# Substitutions in a minibinder against a carboxymuconolactone decarboxylase-like protein

The target was a carboxymuconolactone decarboxylase-like domain-containing protein from Thiotrichaceae, and the sequence used may represent a single domain.

Target sequence: MSLLAVVEPDQAEGEIAAIYASMMEAIGMVPNSMIMQSVNPRALRSLAENIGYIINHPSLSPVLFTLIRLGVSTDHSCVYCVTTNKGILMQAGMSLEQIDAIQADPTQAPLDEKEKALLLYTLKAVSASNEVGEKEIAELRESGASDLEIFDALGHGAAQLAGDVMINALKVENDF

The starting design was a 69-residue minibinder with two helices.

Starting sequence: DDIFKNLTEEEKEMFMKMFTHKIRAIRRYLRYLKRKAGKDDPEVIERLRQAALKMLAKLLRQRAMVRAN

Predicted structure:
């Protein structure tokens, strides 16, 4: 599964089993990226809580968050994450041709003006954080994005990058 | 519409591996729930079993779509 010992869903007990059960009910699976966190149950709990917040985000769409994860994972060569997020977009009704076009050019994303601006900003900021600043924030606000929306989009992209590093370094099983 | 239409051979292989892995993981989880039957709250076990069965059916359909292309 990975270079560190993990708790698989079919071996889980106590709090880990409860977290995995809630994930099964919410999304119908327990991703390997979550199972990786079972080395530290505190980290697993934190990730599960954040996933719940993102799934139920008060104002940003699931498509936006999925495209953020796809773009970050593409830029950082996490094949597992790219494949997973392409699958999610296909289940949402996109063709692989559309997804490949967006992967090559994020301006093709089928998002409203606000969410497209958030996507493009997040991808640039995650890849080159020293190259964004006050001007970019002002442009996002002009598009109608709240500070909470900016924070959550950027934070999600940064979390995906950290996850990509962990998956690659720990050789989380890439059985795709 | 078939969203897996026009896959390259590499893409087809990638999706086949992904769905096969997810199907195996769900089946292991269903066996785990069977072992927990009679030990845990039966209402909770049944709810989890139904969620897992729904996901398994979805994954089997998606893999069949990839295989047919």
């Amino acid at each position: 599964m990975s270079l560190l010992a993990v708790v698989e869903p079919d071996q889980a007990e106590g709090e880990i089993a409860a977290i995995y059960a809630s994930m099964m009910e919410a999304i119908g699976m327990v991703p390997n990226s979550m199972i990786m966190q079972s080395v530290n149950p505190r980290a697993l709990r934190s990730l599960a809580e954040n996933i719940g917040y993102i799934i139920n985000h008060p104002s940003l769409s699931p498509v936006l968050f999925t495209l953020i994860r796809l773009g970050v994972s593409t830029d950082h060569s996490c094949v597992y994450c790219v494949t997973t997020n392409k699958g999610i977009l296909m289940q949402a009704g996109m063709s692989l041709e559309q997804i490949d076009a967006i992967q090559a050019d994020p301006t093709q994303a089928p998002l409203d003006e606000k969410e497209k601006a958030l996507l493009l900003y997040t991808l640039k900021a995650v890849s080159a954080s020293n190259e964004v600043g006050e001007k970019e924030i002002a442009e996002l606000r002009e598009s109608g994005a709240s500070d909470l929306e900016i924070f959550d989009a950027l934070g999600h992209g940064a979390a995906q990058l950290a996850g990509d590093v962990m998956i690659n370094a720990l050789k989380v099983e890439n059985d795709f | 519409d078939d969203i897996f239409k026009n896959l390259t051979e590499e893409e087809k292989e990638m999706f086949m591996k992904m769905f096969t892995h997810k199907i195996r993981a769900i089946r292991r989880y269903l066996r785990y729930l069977k072992r927990k039957a009679g030990k845990d709250d039966p209402e909770v076990i049944e709810r989890l079993r139904q969620a897992a069965l729904k996901m398994l059916a979805k994954l089997l359909r998606q893999r069949a779509m990839v295989r047919a292309n």

The site on the target comprised a helical stretch from A17 to I27 and its flanking loops, a patch around M90, Q91 and L96, and the terminal residues D175 and F176. Every structure and binding outcome described here was computed, and none was measured. Each variant was built on, and compared with, the running best, initially the starting design.

## I to L at position 3, E to D at position 11

This pair left predicted binding about unchanged and was not kept. In a binder loop, L3 retained the contact of I3 with target M90 and added G93. In the first helix, the shorter D11 still touched target L96 but no longer lay near the like charge of target D100. Binder R47 lost its packing against target E25.

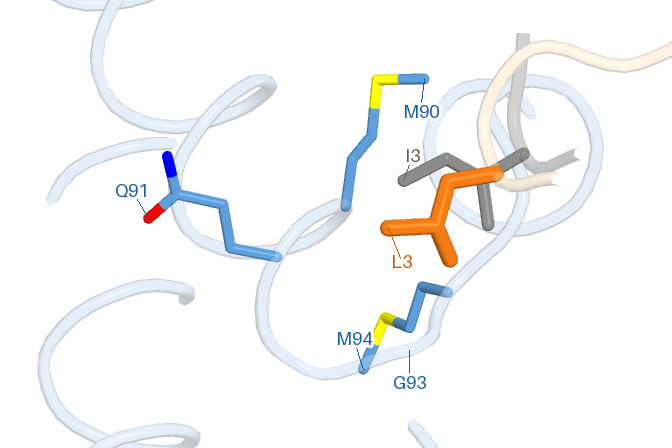
I to L at position 3 beside target M90, Q91, G93 and M94, with the old side chain gray, the new one orange and target residues blue. Each close-up shows one of several predicted models, with close polar atoms joined by dashes; a bond that most other predictions lack is treated as absent in the text.

## R to N at position 28, Y to H at 32, M to A at 55

These substitutions were predicted to weaken binding, left no reliable pose, and were discarded. Binder R28 had only grazed target D10, but Y32 had rested on it and hydrogen-bonded to the backbone of target A12, while binder M55 had covered target G28. Smaller side chains may have fallen short of these partners.

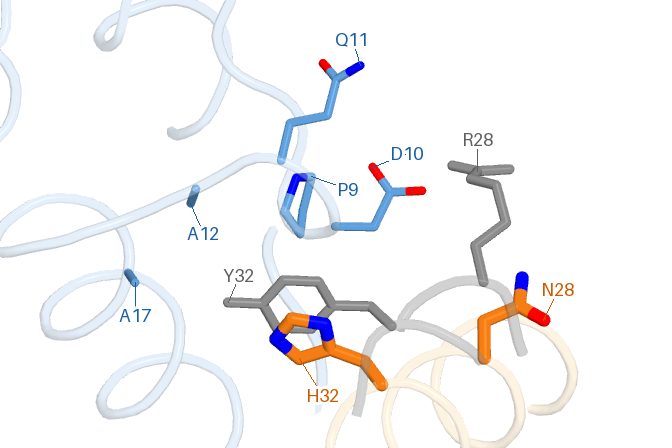
Y to H at position 32 and R to N at 28, near target P9, D10 and A12.

## K to D at position 17, A to H at 51, A to T at 52

This variant was also predicted to weaken binding and was dropped, with no dependable placement on the target. Binder K17 had lain against target F176, and both alanines had lightly touched target M24. A shorter, acidic residue at 17 or crowding at 51 and 52 could have been responsible.

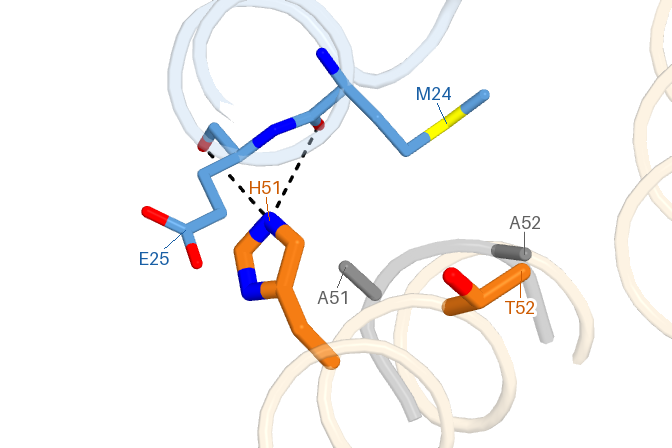
A to H at position 51 and A to T at 52, near target M24 and E25.

## I to L at position 3

Made alone, this substitution was predicted to weaken binding and was rejected. Binder I3 had packed against target M90, whereas the variant could not be positioned confidently. The contacts did not explain why the same leucine had been tolerated alongside D11.

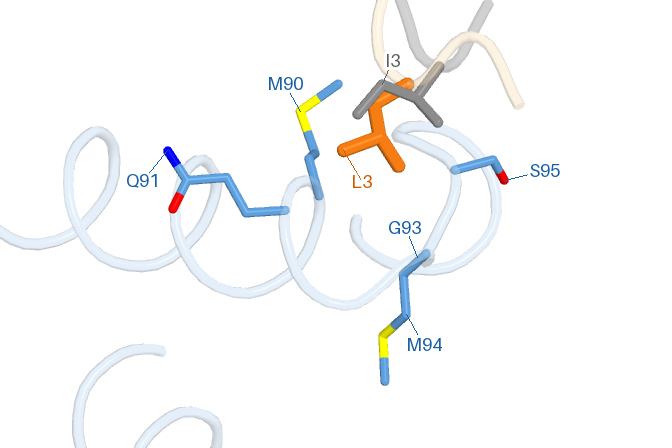
I to L at position 3 near target M90 and G93, with the variant laid onto the earlier design's pose.

## Y to I at position 29

Predicted binding stayed about level, and the running best stood. Binder Y29 had touched target P9 and M24, but the smaller isoleucine reached only P9. The pose shifted: binder I3 moved from target M90 to Q91, binder E10 met target L96, and binder E11 met target M90. Possibly offsetting these gains, binder R35 lost its hydrogen bond to the target D10 backbone, and binder R47 its packing on target E25.

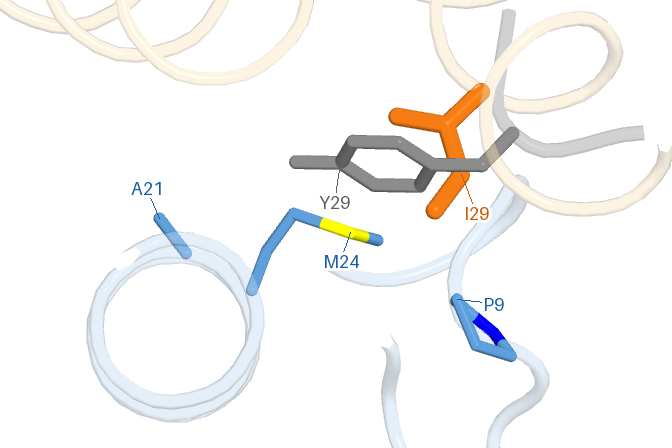
Y to I at position 29, with target P9, A21 and M24.

## R to H at position 47, R to Q at position 63

Together these were predicted to strengthen binding greatly, and the variant became the running best. In the second helix, R47 had formed a salt bridge with target E25, which H47 scarcely touched. Position 63 had no stable contact either way.

The pose shifted, bringing binder I3, E10 and E11 against target Q91, L96 and M90, respectively, while binder Y29 left target P9 and binder L48 left target E25. The preceding variant had gained the same contacts without benefit, so they did not fully explain the result. Removing two long, positively charged side chains may have let the binder seat better, but neither substitution was tested alone.

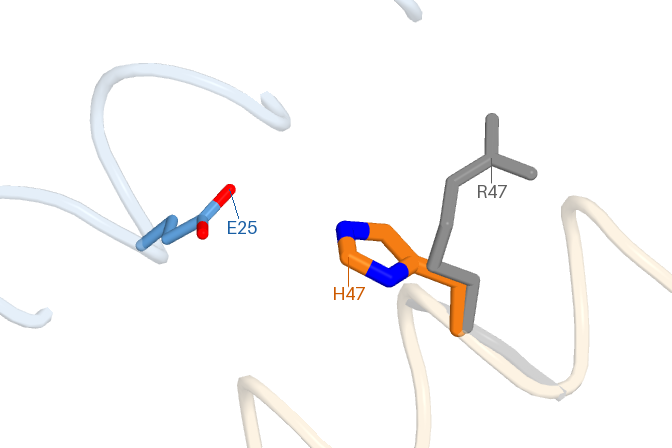
R to H at position 47 beside target E25, with the old binder laid onto the new pose.

## F to Q at position 15, H to N at position 21

A large weakening of binding was predicted for this pair, which gave no trustworthy pose and was set aside. Binder F15 had packed against target M90. Binder H21 had contacted target M29, D175 and F176 and hydrogen-bonded to the D175 backbone. Polar amides probably replaced the broad faces of these rings poorly, although their separate effects were unknown.

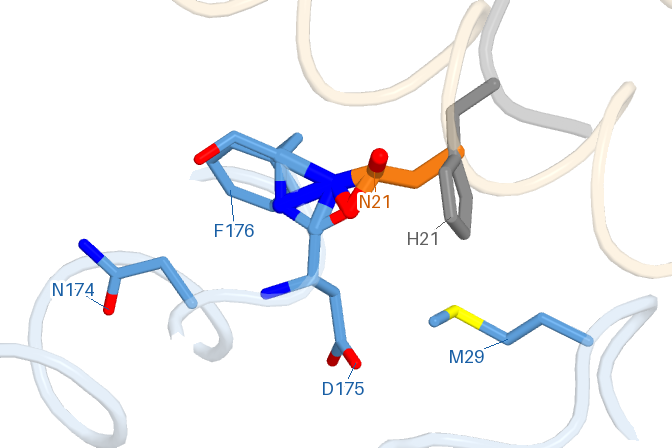
H to N at position 21, with target M29, D175 and F176.

## Y to W at position 29

Tryptophan was predicted to strengthen binding and was carried forward. In the shifted pose, binder Y29 had touched target A21 and M24; W29 kept both and also reached target P9. The larger ring apparently spanned a nonpolar patch that tyrosine and isoleucine had each covered only in part.

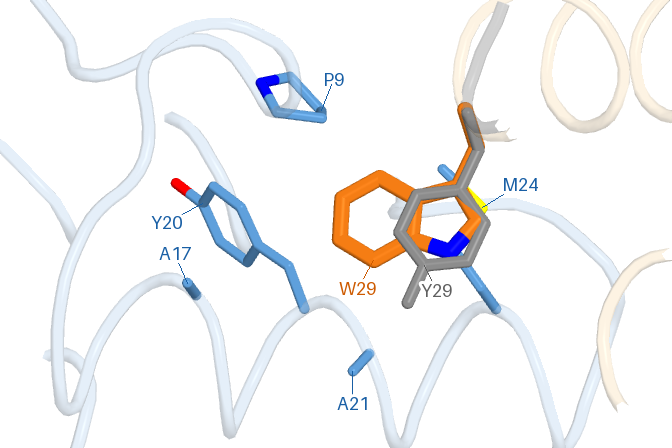
Y to W at position 29, among target P9, Y20, A21 and M24.

## F to Y at position 4

Adding this hydroxyl made little difference to predicted binding, and it was not retained. Binder F4 had touched target M90 in the starting design, but by now neither ring held a consistent contact from this loop position.

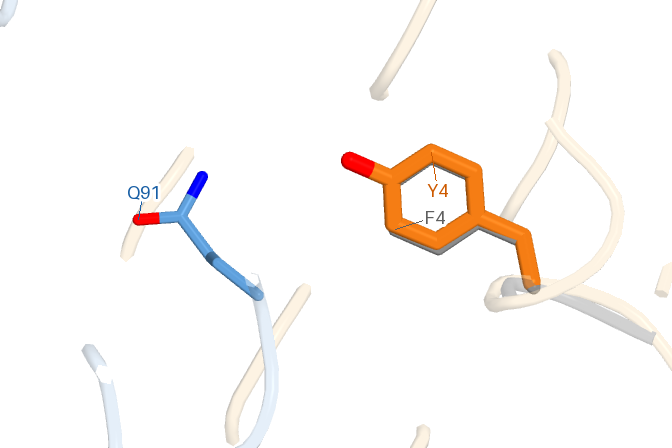
F to Y at position 4, with target Q91.

## F to Y at position 4, M to L at position 65

The combination was likewise predicted to leave binding much as it was, so the running best remained. Neither position engaged the target persistently, before or after. Binder E11 gained a contact with target S95, to no evident advantage.

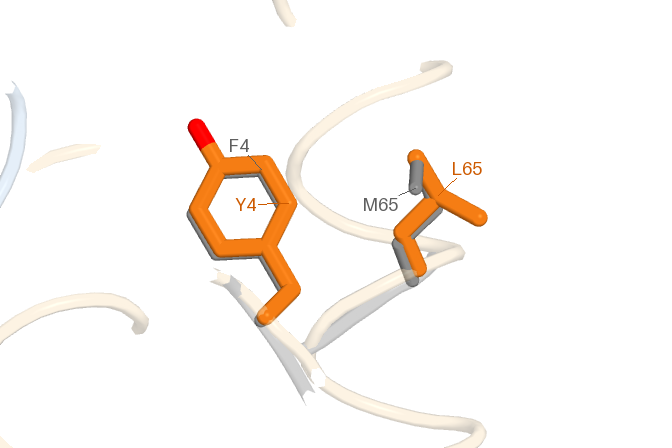
F to Y at position 4 and M to L at 65, with no target residue close enough to be drawn.

## L to P at position 7

Proline was predicted to weaken binding and was not adopted. Neither residue at this loop position held onto the target, yet binder F15 lost target Q91, and binder K22 lost its packing against target I27 and G28. Proline restricts the backbone and may have disturbed the lead into the first helix.

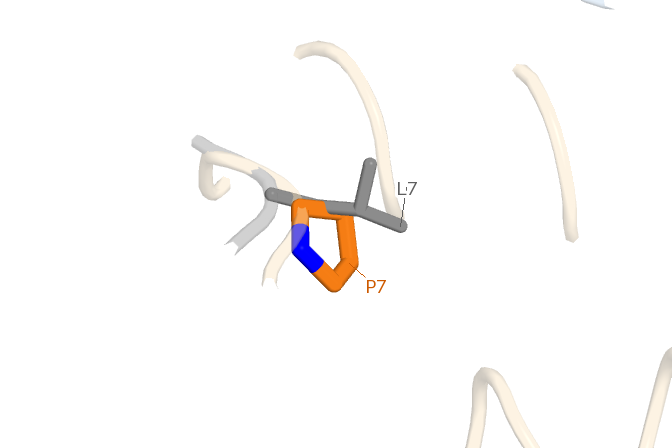
L to P at position 7, with no target residue near enough to be shown.

## K to Y at position 22

This single substitution was predicted to weaken binding sharply and was rejected. Binder K22 had lain along target I27, G28 and M29 and hydrogen-bonded to the I27 backbone; with tyrosine, no convincing pose emerged. A slender, flexible chain ending in an amine probably suited this turn better than a bulky ring.

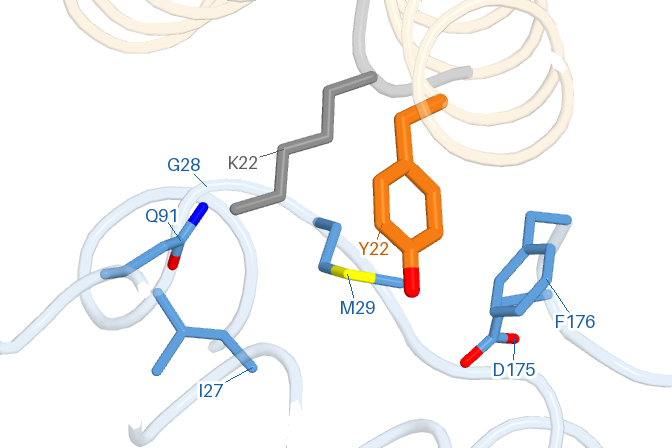
K to Y at position 22, with target I27, G28, M29 and Q91.

## E to Q at position 10, E to A at 11, M to Q at 55

The three together were predicted to weaken binding severely and were discarded. Binder Q10 still touched target L96. Binder E11 had packed against target M90 and L96 and hydrogen-bonded to the L96 backbone, whereas A11 only brushed them. Binder Q55 traded methionine's packing on target I27 and G28 for hydrogen bonds to the backbone of target M24 and E25.

Binder K22 also lost packing on target I27 and G28, and binder A25 left target M29. New contacts, including a hydrogen bond from binder K22 to target Q91, apparently did not compensate.

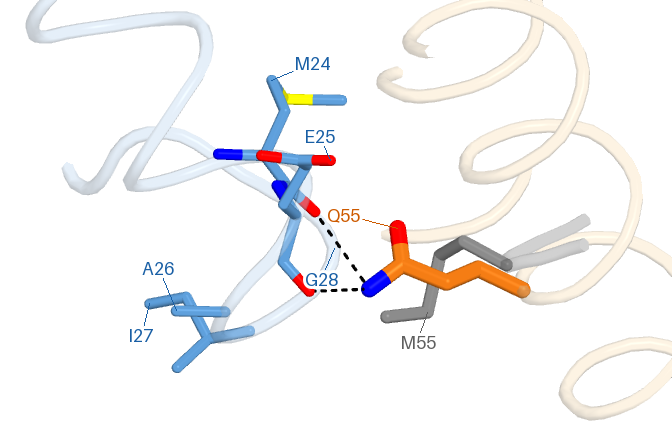
M to Q at position 55, beside target M24, E25, I27 and G28.

## E to L at position 10, E to Y at position 11

Replacing both glutamates was predicted to weaken binding greatly; the pose became uncertain and the variant was dropped. Both had touched target L96, and binder E11 had also bonded to its backbone. Losing that carboxylate, or accommodating a ring, may have outweighed any benefit of added hydrophobicity.

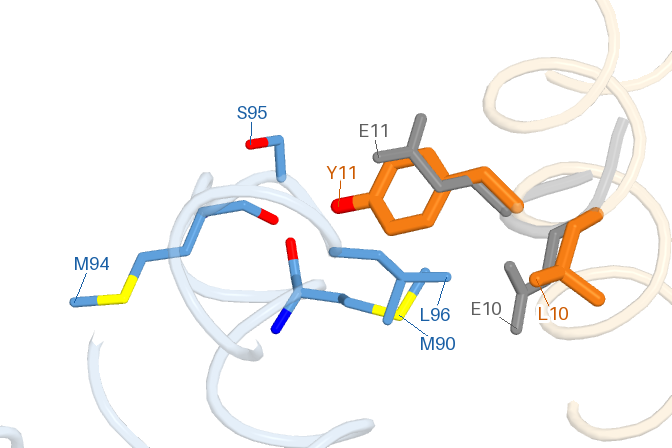
E to Y at position 11 and E to L at 10 near target M90 and L96, with the variant laid onto the earlier design's pose.

## F to N at position 19, I to Q at position 26

Predicted binding was essentially unaltered, and the pair was not kept. Binder N19 lost the marginal contact of F19 with target Q91. Binder I26 had packed against target M24 and G28; Q26 kept the G28 contact and hydrogen-bonded to both backbones. Elsewhere, changes may have balanced out: binder K22 gained a hydrogen bond to target Q91, but it and binder M55 lost packing on target I27.

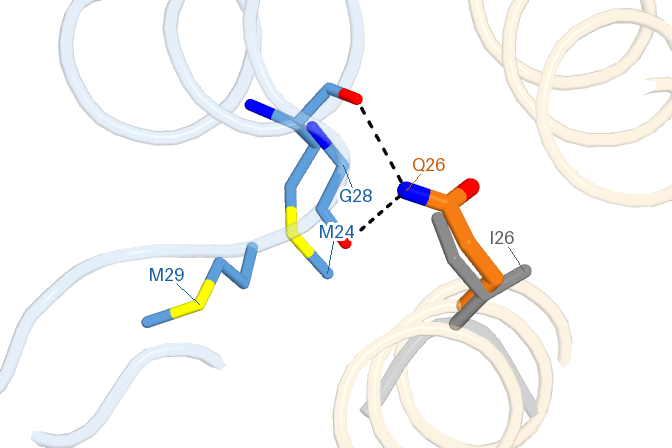
I to Q at position 26, with target M24, G28 and M29.

## F to Y at position 4, I to Q at 26, L to N at 48

This set was predicted to strengthen binding and became the running best. Binder Y4 made no lasting contact, and Q26 again bonded to the backbone of target M24 and G28. Binder N48 largely withdrew from target A21, against which leucine had packed, while neighboring H47 gained a hydrogen bond to target E25. These polar contacts may have outweighed the lost packing of binder K22 on target I27 and the approach of binder D40 to the like-charged target E13. Y4 and Q26 had appeared in neutral variants, but N48 was never isolated, so credit belonged to the combination.

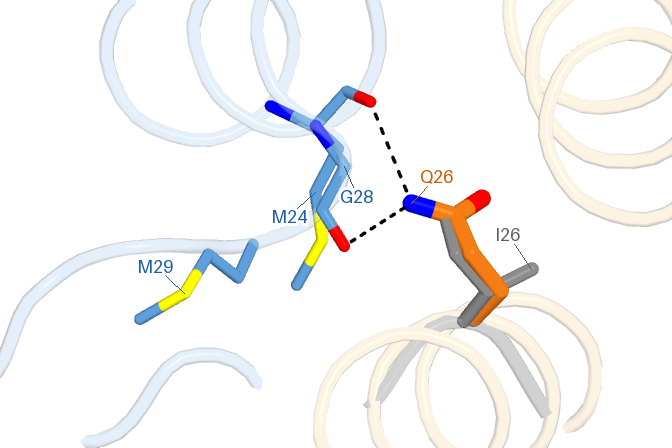
I to Q at position 26, shown against target M24, G28 and M29.

## E to Y at position 11, H to I at 21, M to Y at 55

Binding was predicted to weaken greatly, no credible pose was found, and the running best stood. The variant replaced the binder side chains that had hydrogen-bonded to the backbones of target L96 and D175, and put a rigid ring where methionine had fitted against target I27 and G28. Any of these could have contributed.

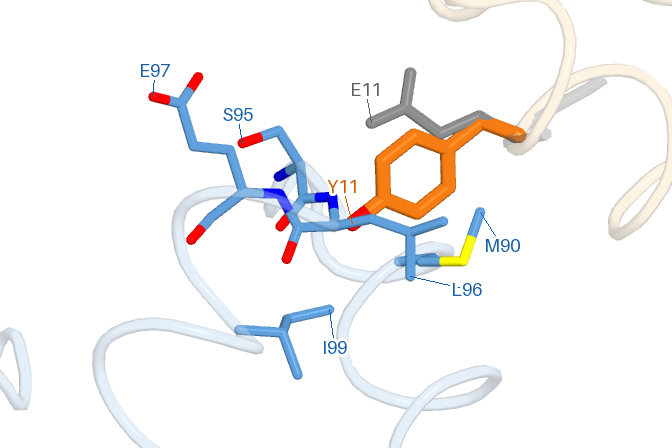
E to Y at position 11 near target M90, S95 and L96, with the variant laid onto the earlier design's pose.

## I to A at position 3

Alanine had no clear effect on predicted binding and was not carried forward. Binder I3 had packed against target G93, while A3 only skimmed target M90, Q91 and G93, suggesting that this contact contributed little in the current pose.

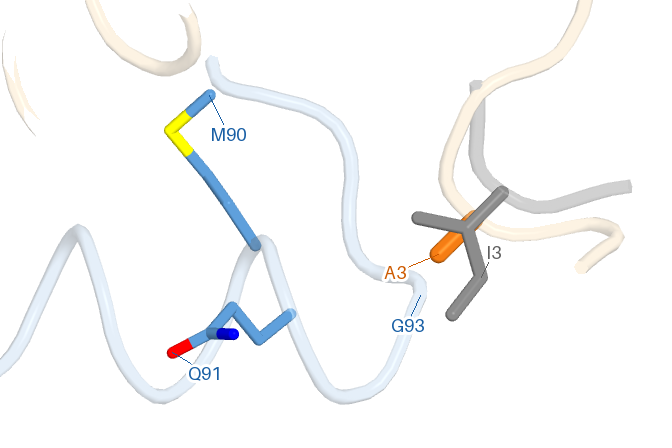
I to A at position 3, with target M90, Q91 and G93.

## The final design and what the predictions favor

The best design overall carried Y4, Q26, W29, H47, N48 and Q63. It had a confidently modelled interface and was predicted to bind far more strongly than the starting design.

Final sequence: DDIYKNLTEEEKEMFMKMFTHKIRAQRRWLRYLKRKAGKDDPEVIEHNRQAALKMLAKLLRQQAMVRAN

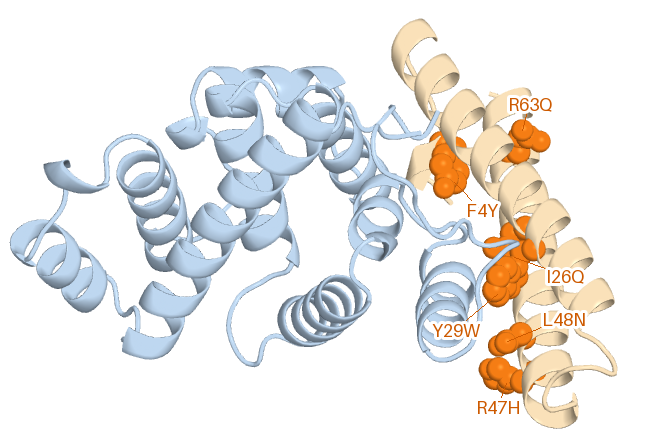
The final complex, with the target pale blue, the binder pale orange and side chains that differ from the start as orange spheres.

The binder's first helix carried most of the interface. Single substitutions favored a large aromatic at position 29, spanning target P9, A21 and M24, and lysine at 22, along target I27 to M29. Combined substitutions supported, less directly, an acidic residue at binder position 11 by the target L96 backbone, F15 against target M90, H21 at the target's terminus, Y32 by target D10, and a flexible, nonpolar M55 over target G28. Near target M24 and E25, the predictions favored the polar binder residues Q26, H47 and N48, each adopted within a combination, over the original packing and salt bridge.

Binder positions 4, 19 and 65 appeared tolerant, as did position 3 to alanine. The predictions argued against proline at binder position 7 and tyrosine at 22, and more tentatively against tyrosine or alanine at 11, enlarging the alanines at 51 and 52, or replacing H21 or M55.